The target was a GAF domain-containing protein from Bacillaceae.

Target sequence: MSIATDIASLKIMSKVYKRKELPEVLQTTAESLKEDVPYIDWVGIYYFERQEEMRLVAASNLEDHLEWEANGELKFPLKNSSNEAVGIMVVRSKEAIAFDVTDVSTLETIAQALGELSLAH

Starting nanobody, numbered sequentially along the chain: QLQLVESGGGLVQAGGSMRLSCAASGSIILTIMGWHRQAPGKQRELVAAILGGETKYDDSVKGRFTISRDNTKNTVYLQMNSLKVEDTAVYYCARKRTGLPGDVHYWGQGTQVTVSS

Modelled complex:
Amino acid sequence: MSIATDIASLKIMSKVYKRKELPEVLQTTAESLKEDVPYIDWVGIYYFERQEEMRLVAASNLEDHLEWEANGELKFPLKNSSNEAVGIMVVRSKEAIAFDVTDVSTLETIAQALGELSLAH
Amino acid sequence: QLQLVESGGGLVQAGGSMRLSCAASGSIILTIMGWHRQAPGKQRELVAAILGGETKYDDSVKGRFTISRDNTKNTVYLQMNSLKVEDTAVYYCARKRTGLPGDVHYWGQGTQVTVSS
């Protein structure tokens, strides 16, 4: 299980290291995690906006998945270089106990990388 | 203030093709963009949506319509092929914010598409 997450991480970090544009990195993250990790059923990435609003900016599926059908959910803050949360990555699984400590650590590393990227305009 | 301007509508015979364009006055990067349509006497319905590389289509248009975007021109397109009379409607470009506190749509003025038999 952790091997699949590590493989997805390599694909995502390759895009980061190749200095791909932020929208591509965000979309690759959502797609690769869903595609390569069999117990990940949905990934969404949100940016925080003013006044406690947030906006979906990338997703593994635009279909409106019902949150109550997921038995497991992990949320990873996206923190910038000033350690401020600028967004959140949500990972959902139909399996209640799907993620081990290595999975969580790898997903945290991905979220850290996403948070450190500047917002592209 | 964001403005969305549709163009490309008109009259076309059944079986024909047409491409709609939607020019946005601001950046469409990292936003859900879409096309909706409203036939006379009917509710406005989703036709297609796009966010990054992900797309969604209404079942009635799958295989016939293709949504795309050009981020450098802040423009969204709808390629409509194999048009049918039931595709006759006013087509609206939309920007959608999905998240908290909820979904908000920003609409263009609409462009008429008329498919004749």
């Amino acid at each position: 299980m952790s091997i699949a997450t590590d493989i997805a991480s390599l694909k995502i970090m390759s895009k980061v290291y190749k200095r791909k544009e932020l929208p591509e990195v965000l979309q690759t993250t959502a797609e690769s995690l869903k595609e390569d990790v069999p117990y990940i059923d949905w990934v969404g990435i949100y940016y925080f906006e003013r006044q406690e609003e947030m906006r979906l900016v990338a997703a593994s599926n635009l279909e409106d998945h019902l949150e109550w059908e997921a038995n497991g959910e992990l949320k990873f803050p996206l923190k910038n270089s000033s350690n401020e949360a600028v967004g959140i990555m949500v990972v959902r699984s139909k399996e209640a106990i799907a993620f081990d400590v290595t999975d969580v650590s790898t997903l945290e590393t991905i979220a850290q990388a996403l948070g450190e990227l500047s917002l592209a305009h | 203030q964001l403005q969305l301007v549709e163009s490309g509508g008109g009259l076309v015979q059944a079986g024909g093709s047409m491409r709609l364009s939607c020019a946005a006055s601001g950046s469409i990067i990292l936003t859900i963009m879409g096309w909706h349509r409203q036939a006379p006497g009917k509710q406005r319905e989703l036709v297609a949506a796009i966010l990054g590389g992900e797309t969604k289509y209404d079942d009635s248009v799958k295989g016939r319509f293709t949504i795309s975007r050009d981020n450098t021109k802040n423009t969204v397109y709808l390629q409509m092929n194999s048009l049918k009379v039931e595709d006759t409607a006013v087509y609206y470009c939309a920007r959608k914010r999905t998240g908290l506190p909820g979904d908000v749509h920003y609409w263009g003025q609409g462009t008429q598409v008329t498919v004749s038999s």

Every structure and binding outcome described here was computed rather than measured.

The first round tested L30Y in the binder's CDR1, where leucine lay against target P23, L26, Y47 and V57 and made a backbone hydrogen bond to target R55. The sequence containing L30Y was predicted to bind more loosely than the starting design, which remained the baseline. The variant could not be placed reliably on the target, perhaps because tyrosine was too bulky for this largely nonpolar patch.

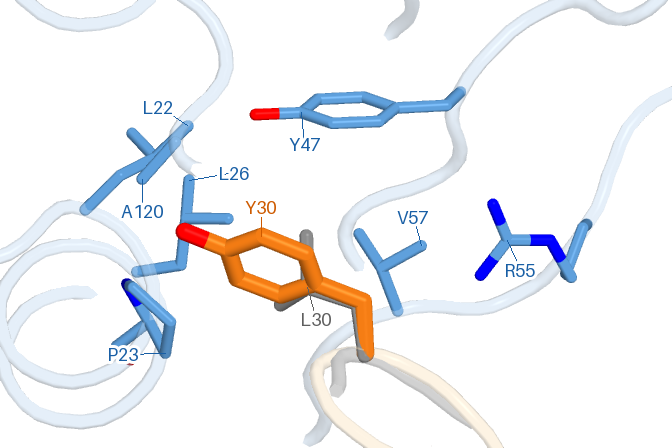
L30Y overlaid on the baseline pose, with the old side chain gray, the new one orange, and target residues including P23, L26 and V57 blue. Here and below, any dashes link polar atoms that lie close in one sampled model; the text follows the consensus of the predictions, so the two can differ.

The next round replaced the same leucine with phenylalanine. Carrying L30F, the binder was expected to bind worse than the baseline. Its placement was also uncertain, suggesting that tyrosine's hydroxyl had not been the only difficulty.

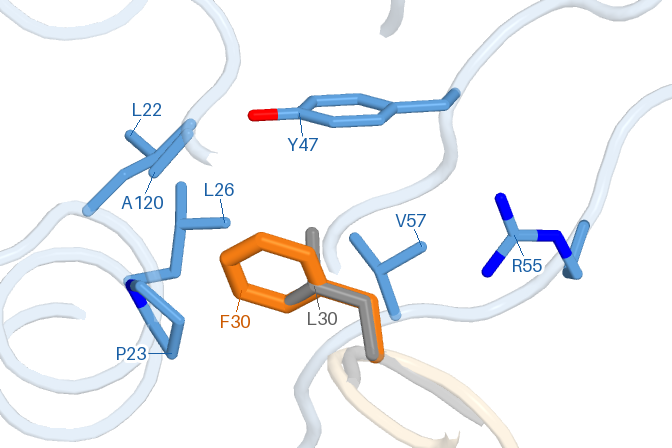
L30F overlaid on the baseline pose near target P23, L26, Y47 and V57.

E54Y altered a CDR2 glutamate that touched target S60 and L62 and sat near the like-charged target E31. The edit was predicted to destabilize binding. No dependable complex emerged to show why removing a possible charge repulsion had not helped.

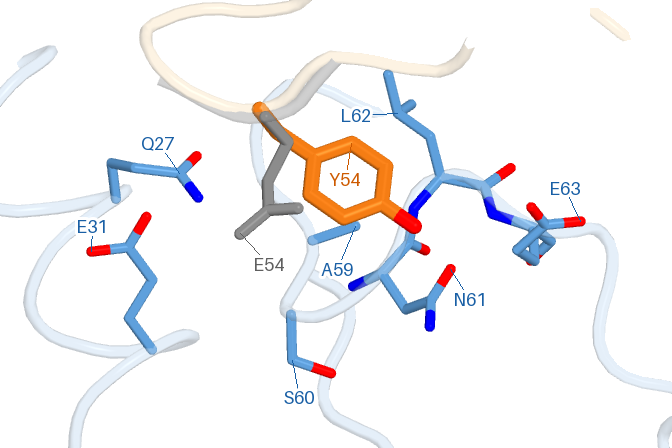
E54Y overlaid on the baseline pose near target E31, S60 and L62.

I32W enlarged a CDR1 residue that only grazed target L62. In the prediction, this left the binder less able to bind. Its position on the target was unresolved, and there may have been too little room for an indole ring.

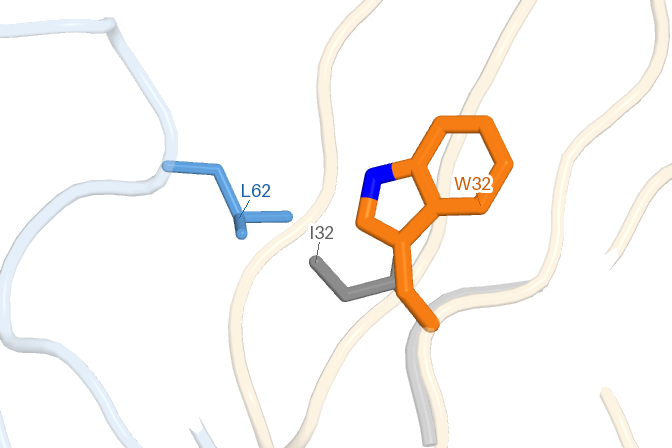
I32W overlaid on the baseline pose beside target L62.

I29F changed the CDR1 isoleucine resting against target P23. Predicted engagement of the target waned. Aromatic rings often stack well on proline, but no trustworthy arrangement was found to support that here.

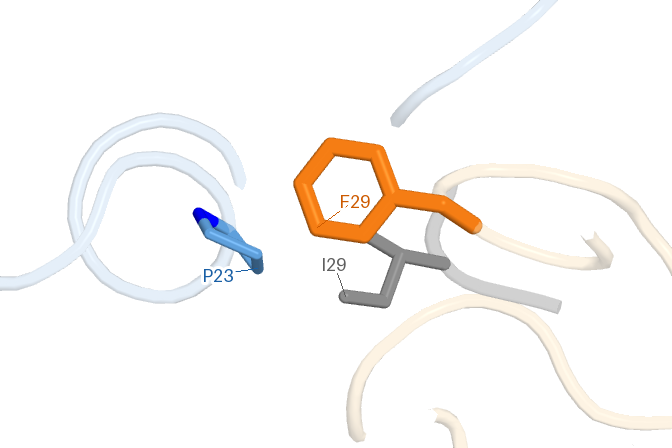
I29F beside target P23.

E54D shortened the binder glutamate next to target S60, L62 and E31 while keeping its charge. The resulting sequence was predicted to bind more loosely, and its binding mode was unclear. Aspartate may have retained the repulsion while reaching the target loop less well.

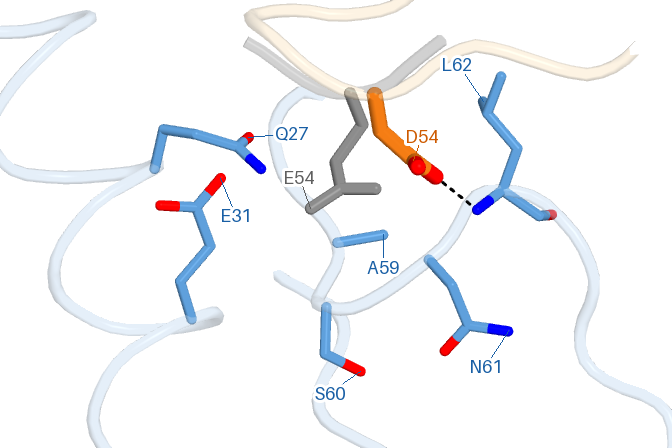
E54D near target E31, S60 and L62.

G52N added a side chain to a CDR2 glycine that made only faint contact with target Q27. Carrying G52N, the binder was predicted to bind far better, and it became the baseline. The asparagine lay against Q27 and hydrogen-bonded both to it and to the backbone of target V57. Its amide probably anchored CDR2 by bridging a target helix and strand.

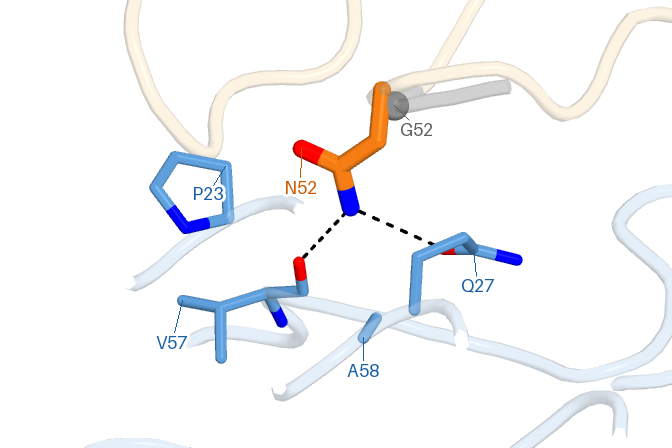
G52N among target P23, Q27, V57 and A58.

On this baseline, E54R reversed the charge of the binder glutamate, which now touched target N61 and L62 and remained near E31. The edit was computed to be about neutral for binding and was not kept. Arginine formed salt bridges with target E24 and E31 and leaned on Q27 and E31, while binder L51 lost contact with target L56. The new charge pairs may merely have offset that loss and the departure from the target loop.

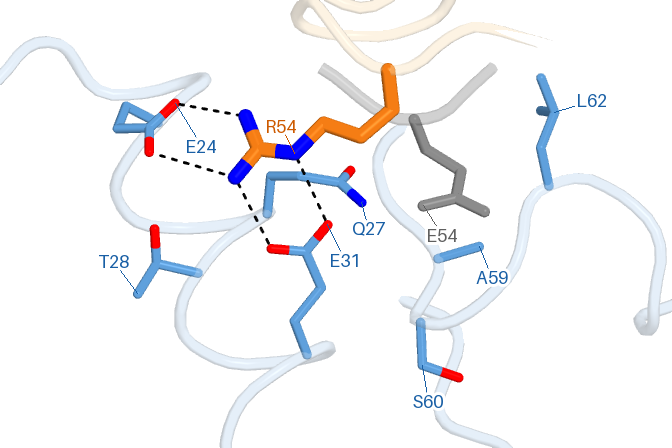
E54R near target E24, Q27, E31 and L62.

L51F changed the CDR2 leucine nestled among target L56, V57, A58 and L62. The modelled variant was far less able to bind. It had no well-defined position on the target, consistent with a ring crowding a site that leucine fitted closely.

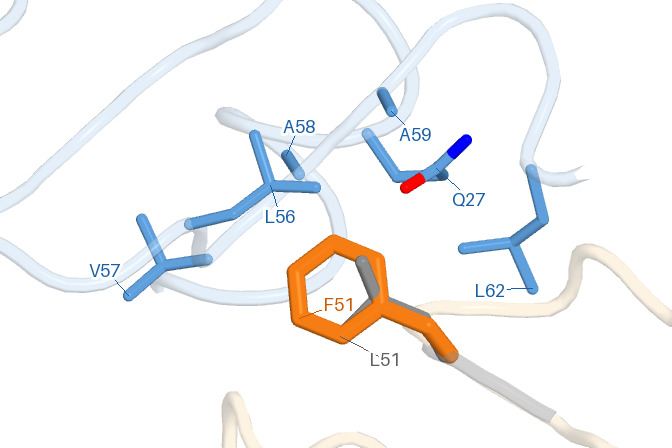
L51F overlaid on the baseline pose near target L56, V57, A58 and L62.

L30F was then tested with N52 in place, where the leucine touched target L22, P23, L26 and V57 and kept its backbone bond to R55. Computed engagement weakened. Phenylalanine preserved all these contacts and also reached target Y47, so the contacts did not explain the decline.

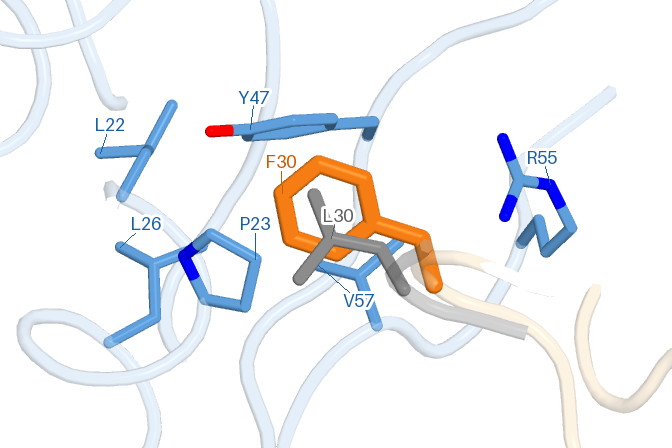
L30F among target L22, P23, L26, Y47 and V57.

L30Y replaced that leucine on the same baseline. This sequence was predicted to bind far more loosely, with no reliable bound structure. Both aromatics had now trailed leucine in both backgrounds, suggesting that the patch preferred a smaller, aliphatic side chain.

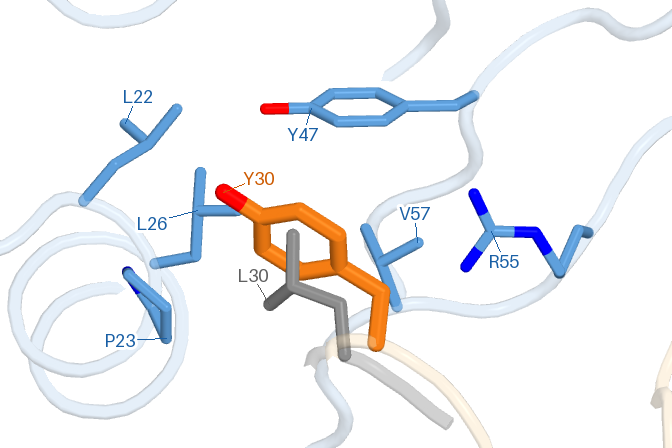
L30Y near target L22, P23, L26 and V57.

N52S shortened the binder asparagine that bridged target Q27 and the V57 backbone. With serine, the binder was expected to bind far worse than the baseline. Serine still touched Q27 but made neither hydrogen bond, supporting the inference that the amide's reach and bonding mattered.

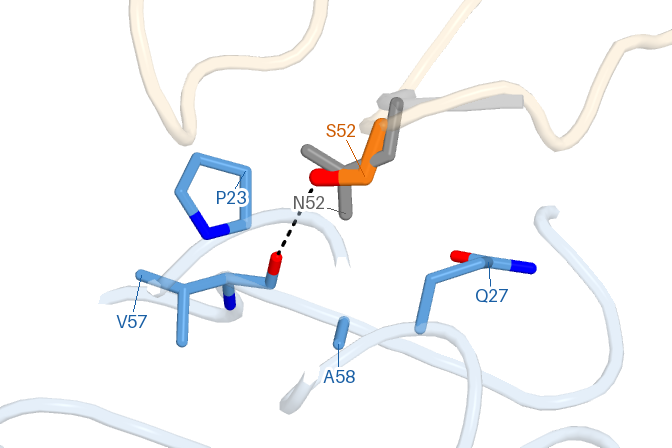
N52S near target Q27 and V57.

R97S removed a CDR3 arginine that formed a salt bridge with target E53 and lay alongside target R55. The edit was predicted to be strongly destabilizing for binding. The complex could not be modelled with confidence, plausibly because serine supplied neither the charge nor the length for those contacts.

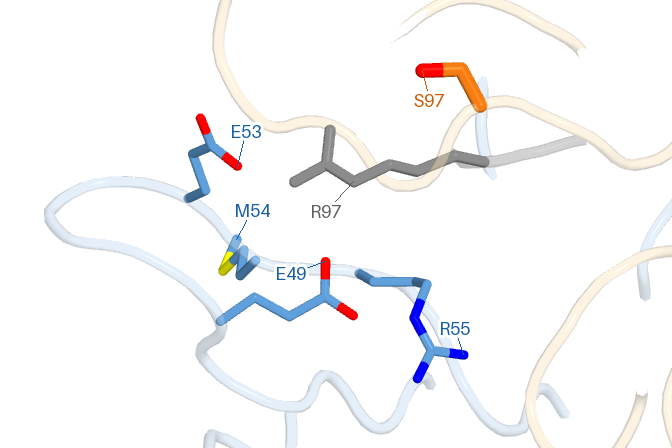
R97S overlaid on the baseline pose near target E49, E53 and R55.

H105D changed a CDR3 histidine with no consistent target contact. The variant was predicted to be better able to bind and became the baseline, retaining N52. Aspartate made no steady contact either, so direct interactions did not account for the gain. Longer-range electrostatics or a change in loop shape may have contributed.

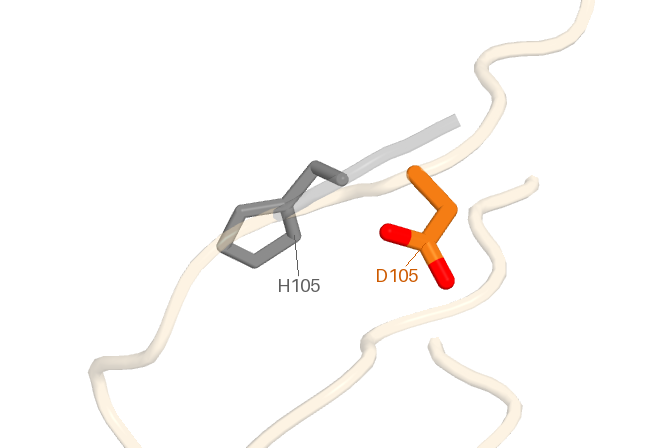
H105D with the earlier binder overlaid on the new pose and no target residue near enough to draw.

G99L gave a side chain to a CDR3 glycine that brushed target L56 and L62. Predicted engagement intensified, and the edit joined N52 and D105 in the baseline. The leucine settled against L62, binder T31 and the backbone of binder K96 gained hydrogen bonds to target R55, and binder L100 met target L66. Binder L30 lost its contacts with target L22 and L26 and its backbone bond to R55. The benefit may therefore have reflected both added nonpolar contact and a wider shift of the interface.

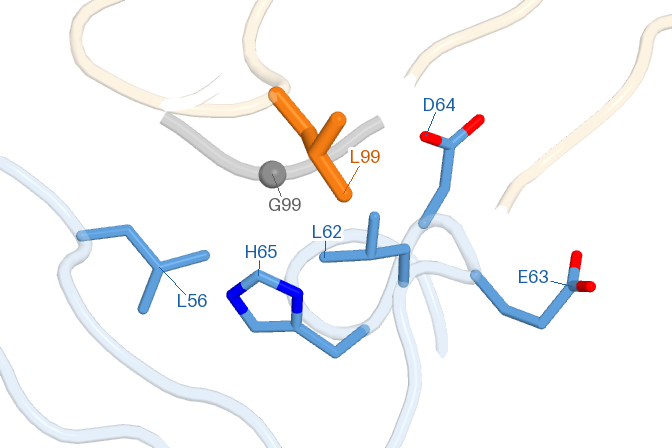
G99L near target L56, L62 and H65.

L51Y replaced the binder leucine still seated among target L56, V57, A58 and L62. The sequence containing L51Y was predicted to bind far more loosely, and the baseline stood. As with phenylalanine, no credible placement emerged, again suggesting too little space for a ring.

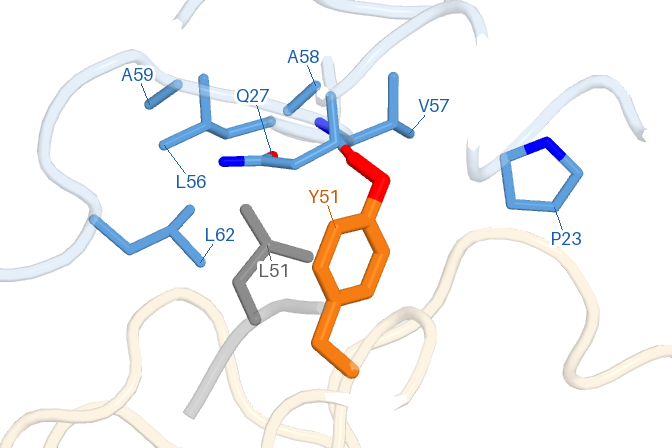
L51Y near target L56, V57, A58 and L62.

The best design carried G52N+G99L+H105D. It was predicted to bind far better than the start, and its interface was modelled with confidence.

Final sequence: QLQLVESGGGLVQAGGSMRLSCAASGSIILTIMGWHRQAPGKQRELVAAILNGETKYDDSVKGRFTISRDNTKNTVYLQMNSLKVEDTAVYYCARKRTLLPGDVDYWGQGTQVTVSS

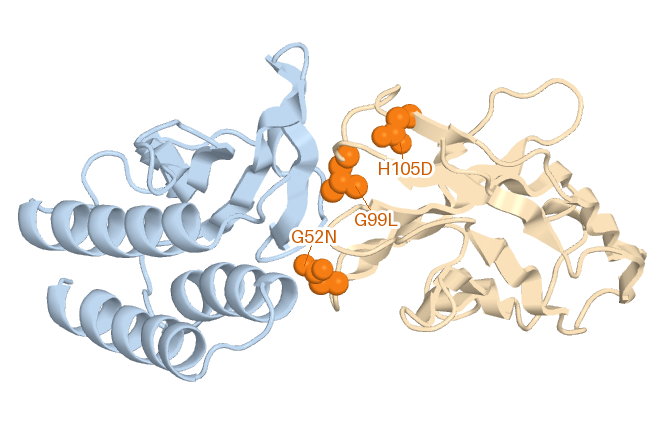
The final complex, with the target pale blue, the binder pale orange and the side chains that differ from the start as orange spheres.

Overall, the predictions favored a binder that combined a polar anchor with aliphatic contacts around the target strand containing R55 to A58. The anchor was asparagine at binder position 52, bonded to target Q27 and the V57 backbone, where glycine and serine fared far worse. Leucine was preferred at binder position 51 against target L56 to A58 and L62, at 99 against L62, and at 30 against P23 and V57.

Among charged positions, the predictions favored arginine at binder position 97, which paired with target E49 and E53 in the final model. They also favored aspartate at 105, although its salt bridge to target R55 appeared only once L99 was present. Binder position 54 accepted glutamate or arginine about equally. The substitutions to avoid were serine at 52 or 97, aspartate at 54, and the aromatics tried at 29, 30, 32, 51 and 54, all of which lowered predicted binding.